The target is a very short patch repair endonuclease from Bacilli, a member of an enzyme family that nicks DNA at T:G mismatches. The site addressed here combines helices bearing methionine, isoleucine and aromatic side chains with charged and polar residues on neighbouring strands and loops. The binder is a 65-residue minibinder with three helices.

Target sequence, which may be one domain of the protein: MAESKACRSKMMSKIRATGGKAETQLAKALWHEGVRYFKNYKKLPGSPDIAITKYKVLVFVDGEFWHGYDWENVKKQRIHTNRDYWIPKLERNMERDQEVNQTLKDMGYTVIRFWEKHEVFKDMDDCVNQVLEAIEQNKKQMEKEKQK

Starting binder sequence: QEMTPQEREDRAATERFGAEIDGFVAEIGRPSREQLRLFAQLFYAEAETPAYRKSAKNLLDDMAD

Predicted starting complex, target first:
């Protein structure tokens, strides 16, 4: 374990600096497309990885283990040790994700969640296109509401 | 059936490791796959007991593709 406050602080700084490769790459691709956003937007529930606040589009990039990708298979076949501890913990994370999504939707946001490996790393262009489509749809809706 | 002494020690180490993860998540928020992997690797390297080292190793193995 970290032996001192200074040692732990250095560990945490390194981990924060590592960041998520998937969300960093997605954010850069969106920036190249002209999208502007806040990263790691703590002002909203769940701290969306990318917050496109002008058009009310929020993007989460979910790590597979922590957020329960392919949960029925993982639960049955991949988690081998201390299952009574890990399974409830991961299921609570999945429940929290659902609650966060609903809260943000109730606040008027479009919420998009991508799997880090199975979506962002697998097909970045598709992820970018989904975000751009959501922006365009919300932009059009906002223009309709102005004309009423 | 009661757990063996080794099984009790392993479970206690896992629960303590889980508490460290909770603190990590409270500090940085939702971890990416790489952040969680790095945390587990650093915990493994600094583990004071075989049981702690085993708990970190088990998580790293469960995360492997």
């Amino acid at each position: 374990m970290a032996e001192s406050k200074a040692c732990r602080s250095k560990m945490m700084s390194k981990i924060r600096a590592t960041g998520g490769k998937a969300e960093t790459q997605l954010a850069k691709a969106l920036w190249h497309e002209g999208v502007r956003y806040f990263k790691n937007y703590k002002k909203l529930p769940g701290s969306p990885d990318i917050a496109i606040t002008k058009y009310k589009v929020l993007v989460f990039v979910d790590g597979e283990f922590w957020h329960g990708y392919d949960w029925e298979n993982v639960k049955k076949q991949r988690i081998h040790t201390n299952r009574d501890y890990w399974i409830p913990k991961l299921e609570r994370n999945m429940e929290r994700d659902q609650e966060v999504n609903q809260t943000l939707k109730d606040m008027g946001y479009t919420v998009i969640r991508f799997w880090e490996k199975h979506e962002v790393f697998k097909d970045m262009d598709d992820c970018v296109n989904q975000v751009l489509e959501a922006i365009e749809q919300n932009k059009k809706q906002m223009e309709k509401e102005k004309q009423k | 059936q009661e757990m063996t002494p080794q099984e009790r020690e392993d479970r206690a180490a896992t629960e303590r490791f889980g508490a460290e993860i909770d603190g990590f998540v409270a500090e940085i928020g939702r971890p990416s796959r790489e952040q969680l992997r790095l945390f587990a690797q650093l915990f493994y390297a600094e583990a004071e007991t075989p049981a702690y080292r085993k708990s970190a190793k088990n998580l790293l193995d469960d995360m492997a593709d």

All structures and binding outcomes described here came from computation rather than experiment. Each round tested one substitution in the reference, the best design up to that point, beginning with the starting binder.

## Round 1: R30V

Arg30, in the loop after the binder's first helix, formed salt bridges with target Asp49 and Asp62 and a hydrogen bond to the backbone of target Val61. It also lay against target Phe60 and His67, near the like charge of Arg113. With R30V, predicted affinity was essentially unchanged, and the reference was kept.

Valine only grazed target Trp66 and His67, and some helix 1 packing was lost. Relief of repulsion from Arg113 may have offset the missing salt bridges, but the contacts do not fully explain the tolerance.

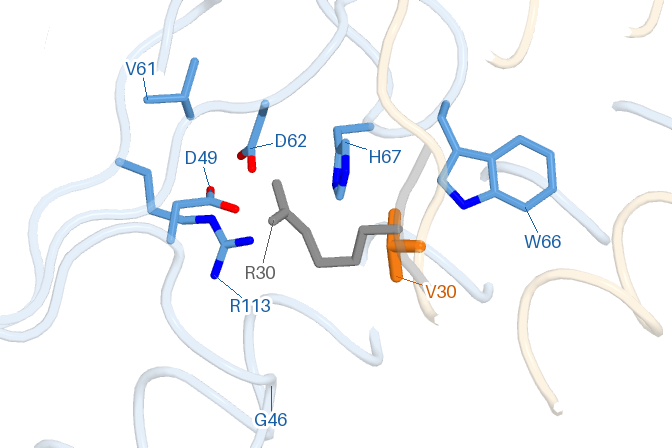
R30V, with the old side chain in gray, the new one in orange and target residues, including Asp49, Asp62, Trp66, His67 and Arg113, in blue. Dashes in these pictures mark polar contacts in a single prediction; some don't hold up in repeat predictions, and the text doesn't count them.

## Round 2: E20R

E20R reversed the charge of a helix 1 glutamate that paired with target Arg8. The substitution was predicted to be neutral and was not retained. It left two positive side chains close together at no evident cost, suggesting that the original salt bridge contributed little, as is common when water can screen the charges.

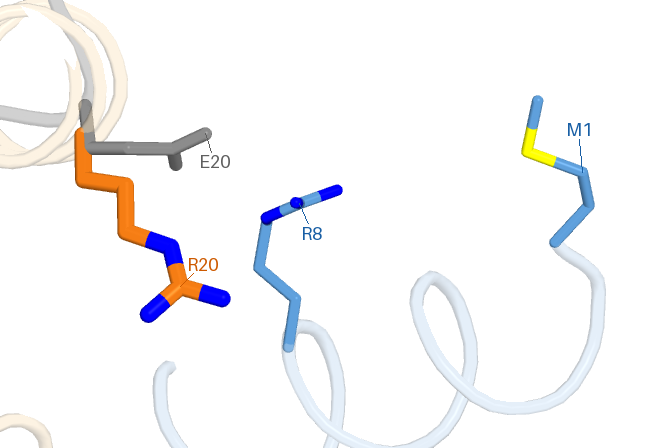
E20R with target Met1 and Arg8.

## Round 3: T14L

Binder Thr14, on helix 1, hydrogen-bonded to target Asn82 and rested against both that residue and Tyr85. Predicted affinity increased with T14L, and this design became the reference.

Leucine gave up the hydrogen bond but kept both packing partners. Its larger nonpolar surface probably suited the tyrosine ring better, while the threonine hydroxyl may have gained little from bonding to the target instead of water.

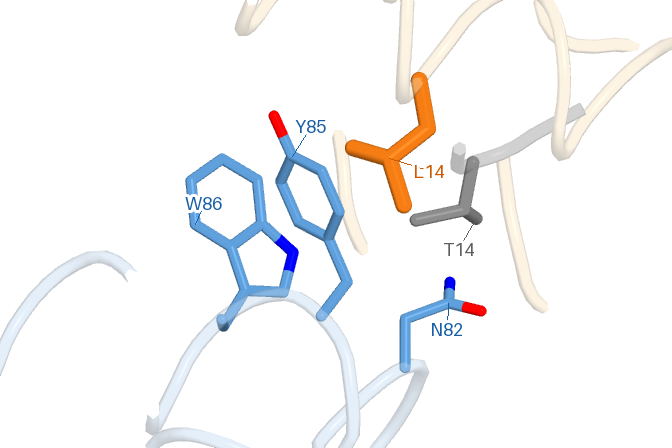
T14L with target Asn82, Tyr85 and Trp86.

## Round 4: R11M

In the new reference, Arg11 of binder helix 1 formed a salt bridge with target Asp84. R11M, which kept a long side chain but removed its charge, was predicted to be deleterious and was discarded. Methionine found no lasting partner on the target, so the charge was probably what made this position useful.

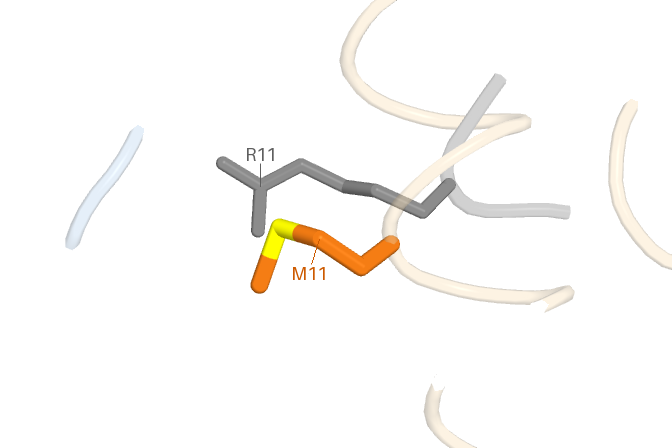
R11M, with the previous binder superimposed on the new pose.

## Round 5: R30L

R30L put leucine in place of the loop arginine that engaged target Asp49, Asp62, Val61 and His67. Predicted affinity decreased sharply, and Arg30 stayed.

The binder could no longer be placed reliably on the target. Lost salt bridges alone cannot account for this, because valine had been tolerated. Leucine's shape may fit this polar region poorly, although the two variants also differed at binder position 14 and the cause remains uncertain.

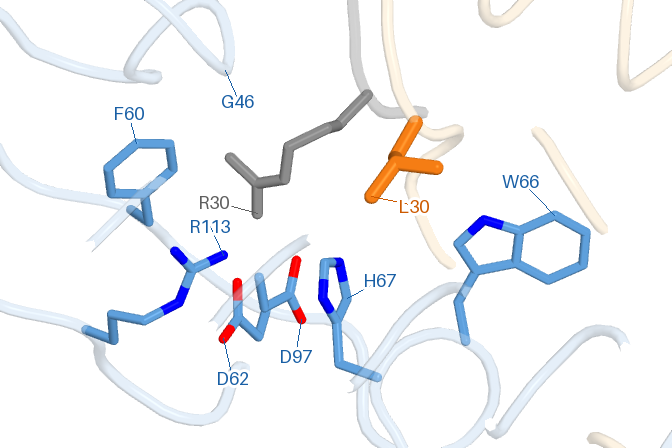
R30L with target residues including Phe60, Asp62, Trp66, His67 and Arg113.

## Round 6: F17G

The ring of binder Phe17, on helix 1, leaned against target Trp86. Removing it through F17G decreased predicted affinity, so the reference stood. Glycine made no persistent contact with the target. The likely costs were lost aromatic packing and a less stable helix, since glycine makes the backbone more flexible.

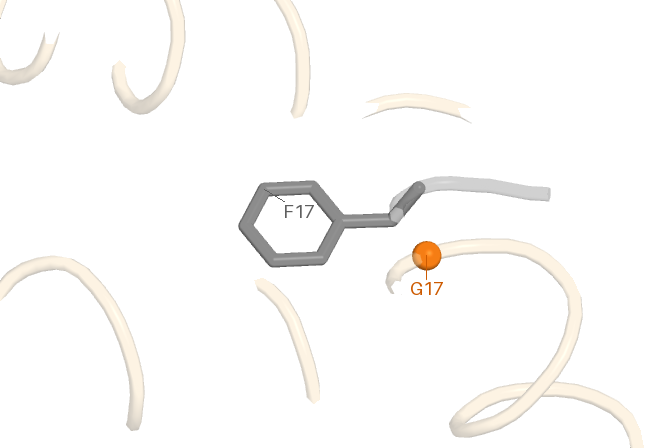
F17G, with the previous binder overlaid on the new pose.

## Round 7: L36E

On binder helix 2, Leu36 touched target Phe65 and Trp66. L36E was predicted to be deleterious and was dropped. Glutamate still reached Trp66 but lost Phe65. A carboxylate beside these rings would have to shed water without gaining an opposite charge as a partner, which plausibly explains the preference for leucine.

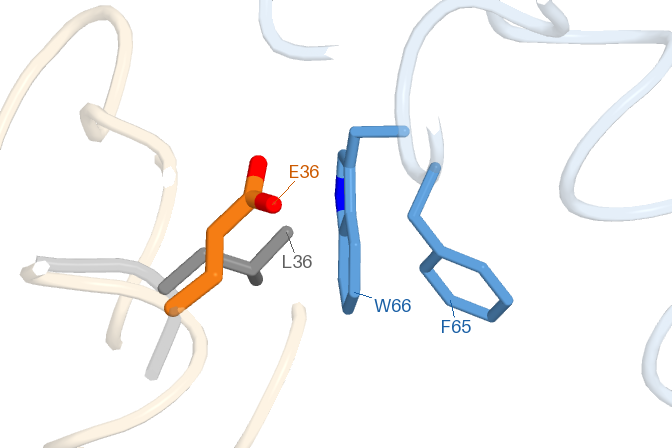
L36E with target Phe65 and Trp66.

## Round 8: S32T

Ser32, in the loop leading into binder helix 2, made only glancing contact with target Gly19, Gly20 and Glu116. When S32T added a methyl group, predicted affinity decreased, and serine was kept.

Threonine brushed target Gly20 and Glu23, while hydrogen bonds from binder Arg30 to target His67 and from the binder Arg33 backbone to target Glu116 disappeared. Branching close to the backbone may have shifted the loop.

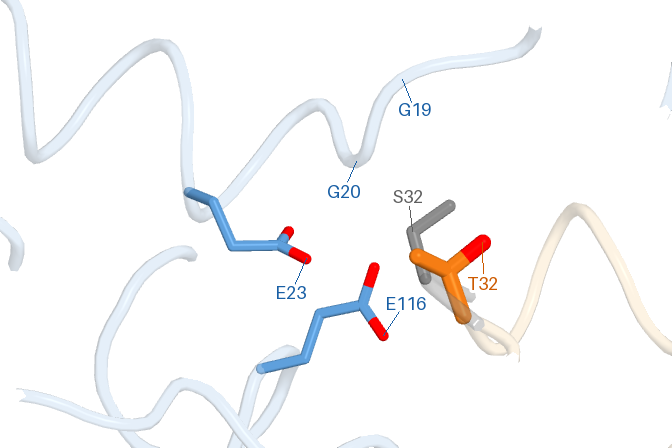
S32T with target Gly19, Gly20, Glu23 and Glu116.

## Round 9: L14Y

L14Y placed an aromatic ring at the helix 1 position where leucine met target Asn82 and Tyr85. The change was predicted to be deleterious, leaving Leu14 in place. The new tyrosine retained contact with Asn82 but not Tyr85. As leucine had outranked both a smaller and a larger residue, a medium-sized aliphatic shape seemed to matter more than bulk.

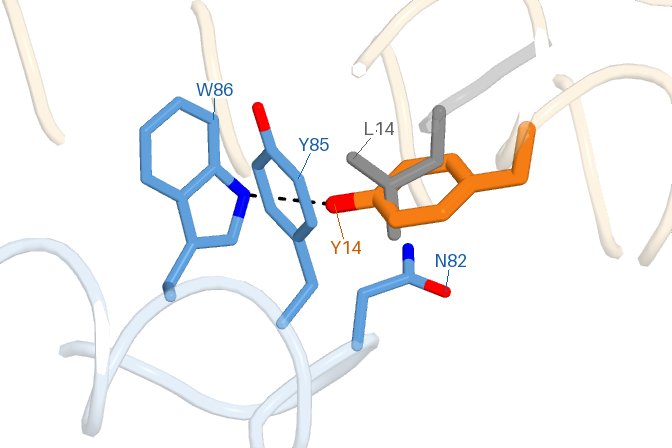
L14Y with target Asn82, Tyr85 and Trp86.

## Round 10: L42Y

Binder Leu42, on helix 2, sat against target Met11. Predicted affinity decreased with L42Y, which was not carried forward.

Tyrosine kept the Met11 contact and added a hydrogen bond to target Glu3. Elsewhere, binder Glu20 lost target Arg8 and binder Arg30 lost target His67. Accommodating the ring may have disturbed the wider fit by more than the new bond repaid.

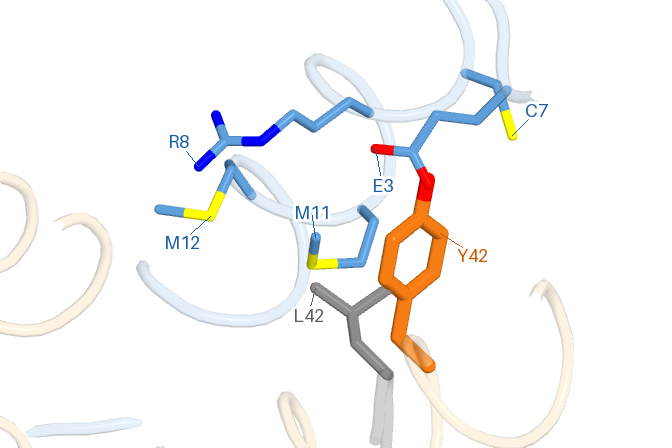
L42Y with target Glu3, Cys7, Arg8, Met11 and Met12.

## Round 11: D62M

Asp62 of binder helix 3 only skimmed target Phe65 and Arg78. D62M produced a large increase in predicted affinity, and the design carrying T14L/D62M became the reference.

Methionine nestled against target Phe65, Ile79 and Trp86, and its backbone hydrogen-bonded to target Arg78. Nearby, binder Asn58 gained hydrogen bonds to target Asn82 and Trp86. The gain probably came from replacing a short, charged group with a flexible, nonpolar one long enough to cover this hydrophobic patch.

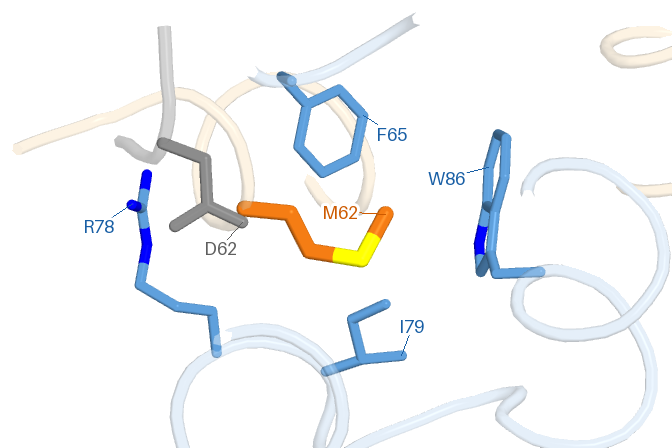
D62M with target Phe65, Arg78, Ile79 and Trp86, the previous binder superimposed on the new pose.

## Round 12: L59F

One turn away on helix 3, binder Leu59 contacted target Trp86. Enlarging it through L59F was predicted to be neutral, and leucine remained. Phenylalanine reached target Phe65 and Trp66 as well as Trp86, but binder Asn58 lost its hydrogen bonds to target Asn82 and Trp86. The gains and losses may have cancelled.

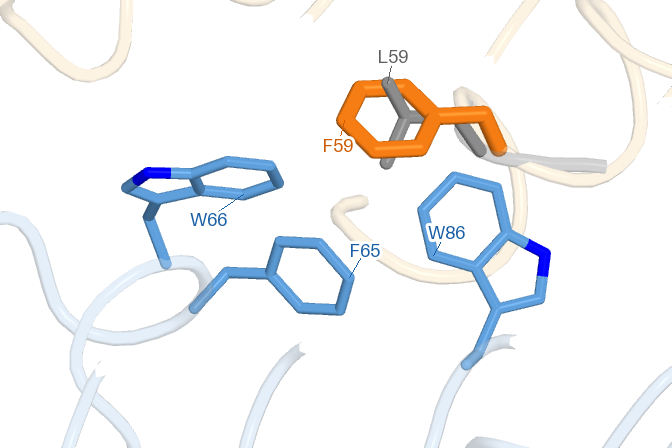
L59F with target Phe65, Trp66 and Trp86.

## Round 13: L59S

L59S exchanged the same leucine beside target Trp86 for a small polar residue. Predicted affinity decreased steeply, and the variant was set aside.

Serine still touched Trp86, but binder Asn58 no longer rested on that ring, and the binder Met62 backbone lost its bond to target Arg78. Serine presumably buried much less nonpolar surface and gave its neighbours less support.

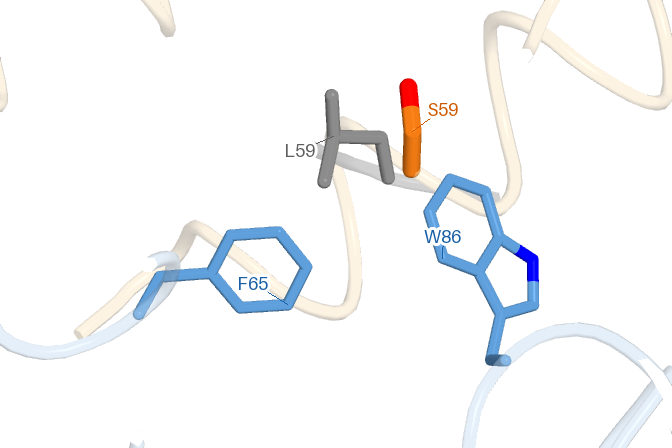
L59S with target Phe65 and Trp86.

## Round 14: E27D

Glu27, near the end of binder helix 1, formed a salt bridge with target Arg16. Shortening it through E27D left predicted affinity about the same, and the reference did not change. Aspartate preserved the salt bridge, probably because the long, flexible arginine could adjust to a shorter partner.

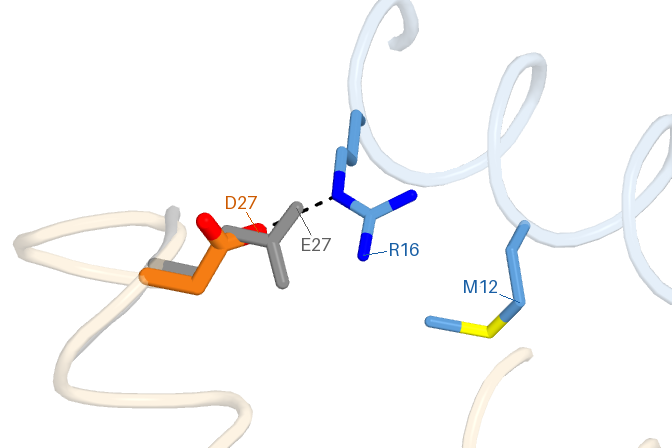
E27D with target Met12 and Arg16.

## Round 15: N58W

Binder Asn58, on helix 3, hydrogen-bonded to target Thr81, Asn82 and Trp86 and lay against the Trp86 ring. N58W was predicted to be neutral and was not adopted.

Tryptophan traded those bonds for packing with target Phe65, Ile79 and Trp86, while binder Met62 lost contact with the latter two. The two binder side chains appeared to compete for one patch, leaving no net gain.

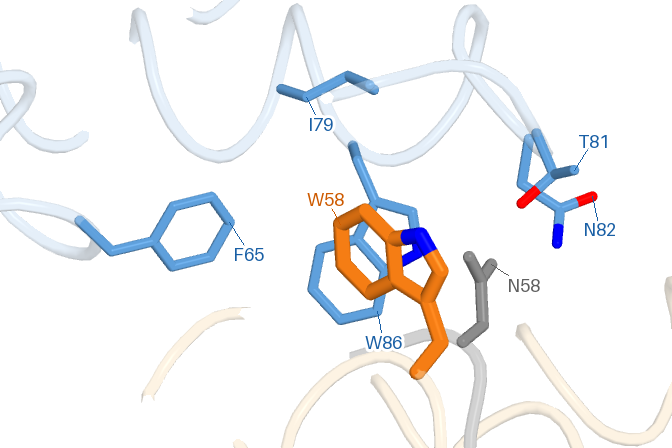
N58W with target Phe65, Ile79, Thr81, Asn82 and Trp86.

## Round 16: E46M

In the reference, Glu46 of binder helix 2 had no consistent target partner. Predicted affinity held steady with E46M, so glutamate was kept. Methionine reached target Met11, but this contact may have been too peripheral to bury much additional surface.

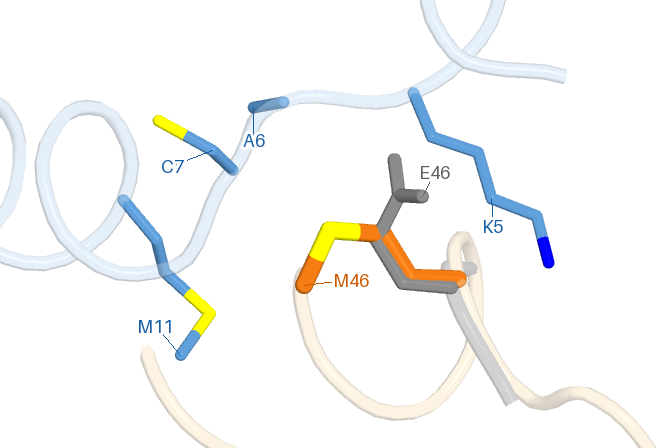
E46M with target Lys5, Ala6, Cys7 and Met11.

## Round 17: I21G

Ile21, on binder helix 1, bridged target Trp66 and Trp86. I21G was predicted to be strongly deleterious and was rejected. Glycine maintained contact with neither ring. The substitution probably left a gap in the hydrophobic centre of the interface, and it may also have loosened the helix.

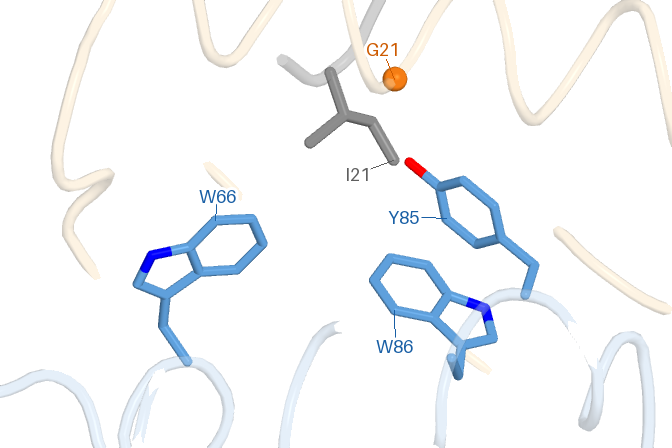
I21G with target Trp66, Tyr85 and Trp86.

## Round 18: L59R

L59R introduced a long, positively charged side chain where binder Leu59 met target Trp86. A large decrease in predicted affinity followed, and the reference was retained.

Arginine still contacted Trp86, but binder Asn58 lost its hydrogen bonds to target Thr81, Asn82 and Trp86. Taken with the serine and phenylalanine variants, this suggested that position 59 needs hydrophobic character as well as size.

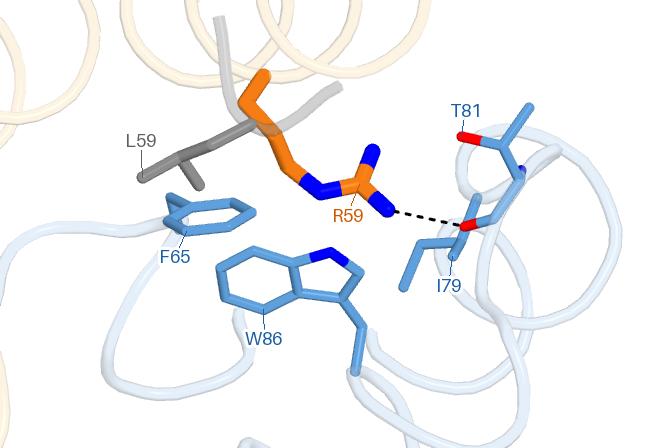
L59R with target Phe65, Ile79, Thr81 and Trp86.

## Round 19: R33H

At the start of binder helix 2, Arg33 lay against target Glu116 without forming a salt bridge. R33H was predicted to be beneficial and was incorporated into the reference.

The His33 backbone hydrogen-bonded to Glu116, and binder Glu48 gained a contact with target Met1. The more compact side chain may have let the helix end settle more favorably. Arginine had made the same backbone bond in earlier designs, however, so the contacts offer only a partial explanation.

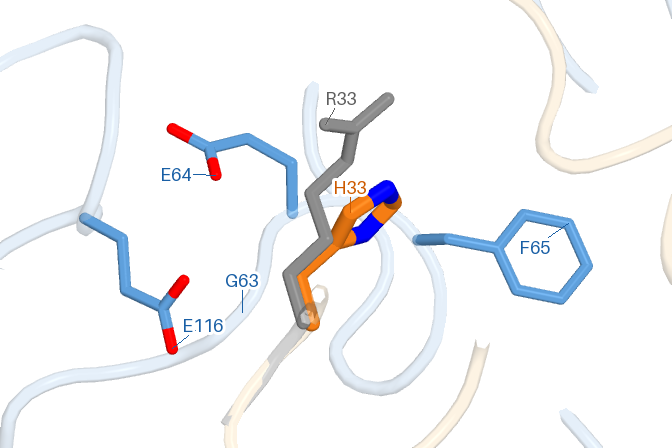
R33H with target Gly63, Glu64, Phe65 and Glu116.

## The resulting design and the target's preferences

The best design overall carried T14L/R33H/D62M, and its predicted affinity was much higher than that of the starting binder. Its interface was modelled with confidence.

Final binder sequence: QEMTPQEREDRAALERFGAEIDGFVAEIGRPSHEQLRLFAQLFYAEAETPAYRKSAKNLLDMMAD

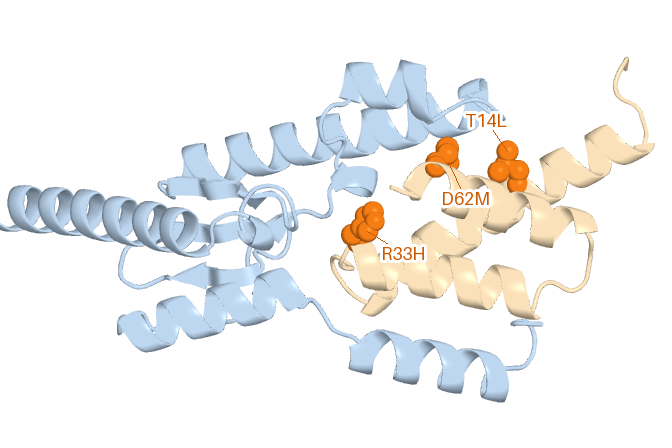
The final complex, with the target in pale blue, the binder in pale orange and the side chains changed by T14L/R33H/D62M as orange spheres.

Above all, the predictions favored hydrophobic coverage of target Phe65, Trp66, Ile79 and Trp86. Binder Ile21, Leu59 and Met62 carried this part of the interface, supported by Phe17 and Leu36. Position 62 did much better with methionine than aspartate, and position 59 accepted leucine or phenylalanine. Leucine was preferred to tyrosine at binder position 14, against target Tyr85, and at position 42, against target Met11.

Among the polar positions, the predictions favored binder Arg11 opposite target Asp84, a small serine at 32, and histidine at 33 near target Glu116. Binder positions 20, 27, 46 and 58 each tolerated the one alternative tried. Binder Arg30 remained a reasonable partner for target Asp49 and Asp62, since valine brought no gain and leucine was heavily penalized.

The changes to avoid, according to these predictions, were glycine at binder positions 17 and 21, a small polar or charged side chain at 59, and acidic groups at 36 and 62, all of which face the target's aromatic cluster. Larger rings brought no predicted benefit where their new contacts came at the expense of existing ones.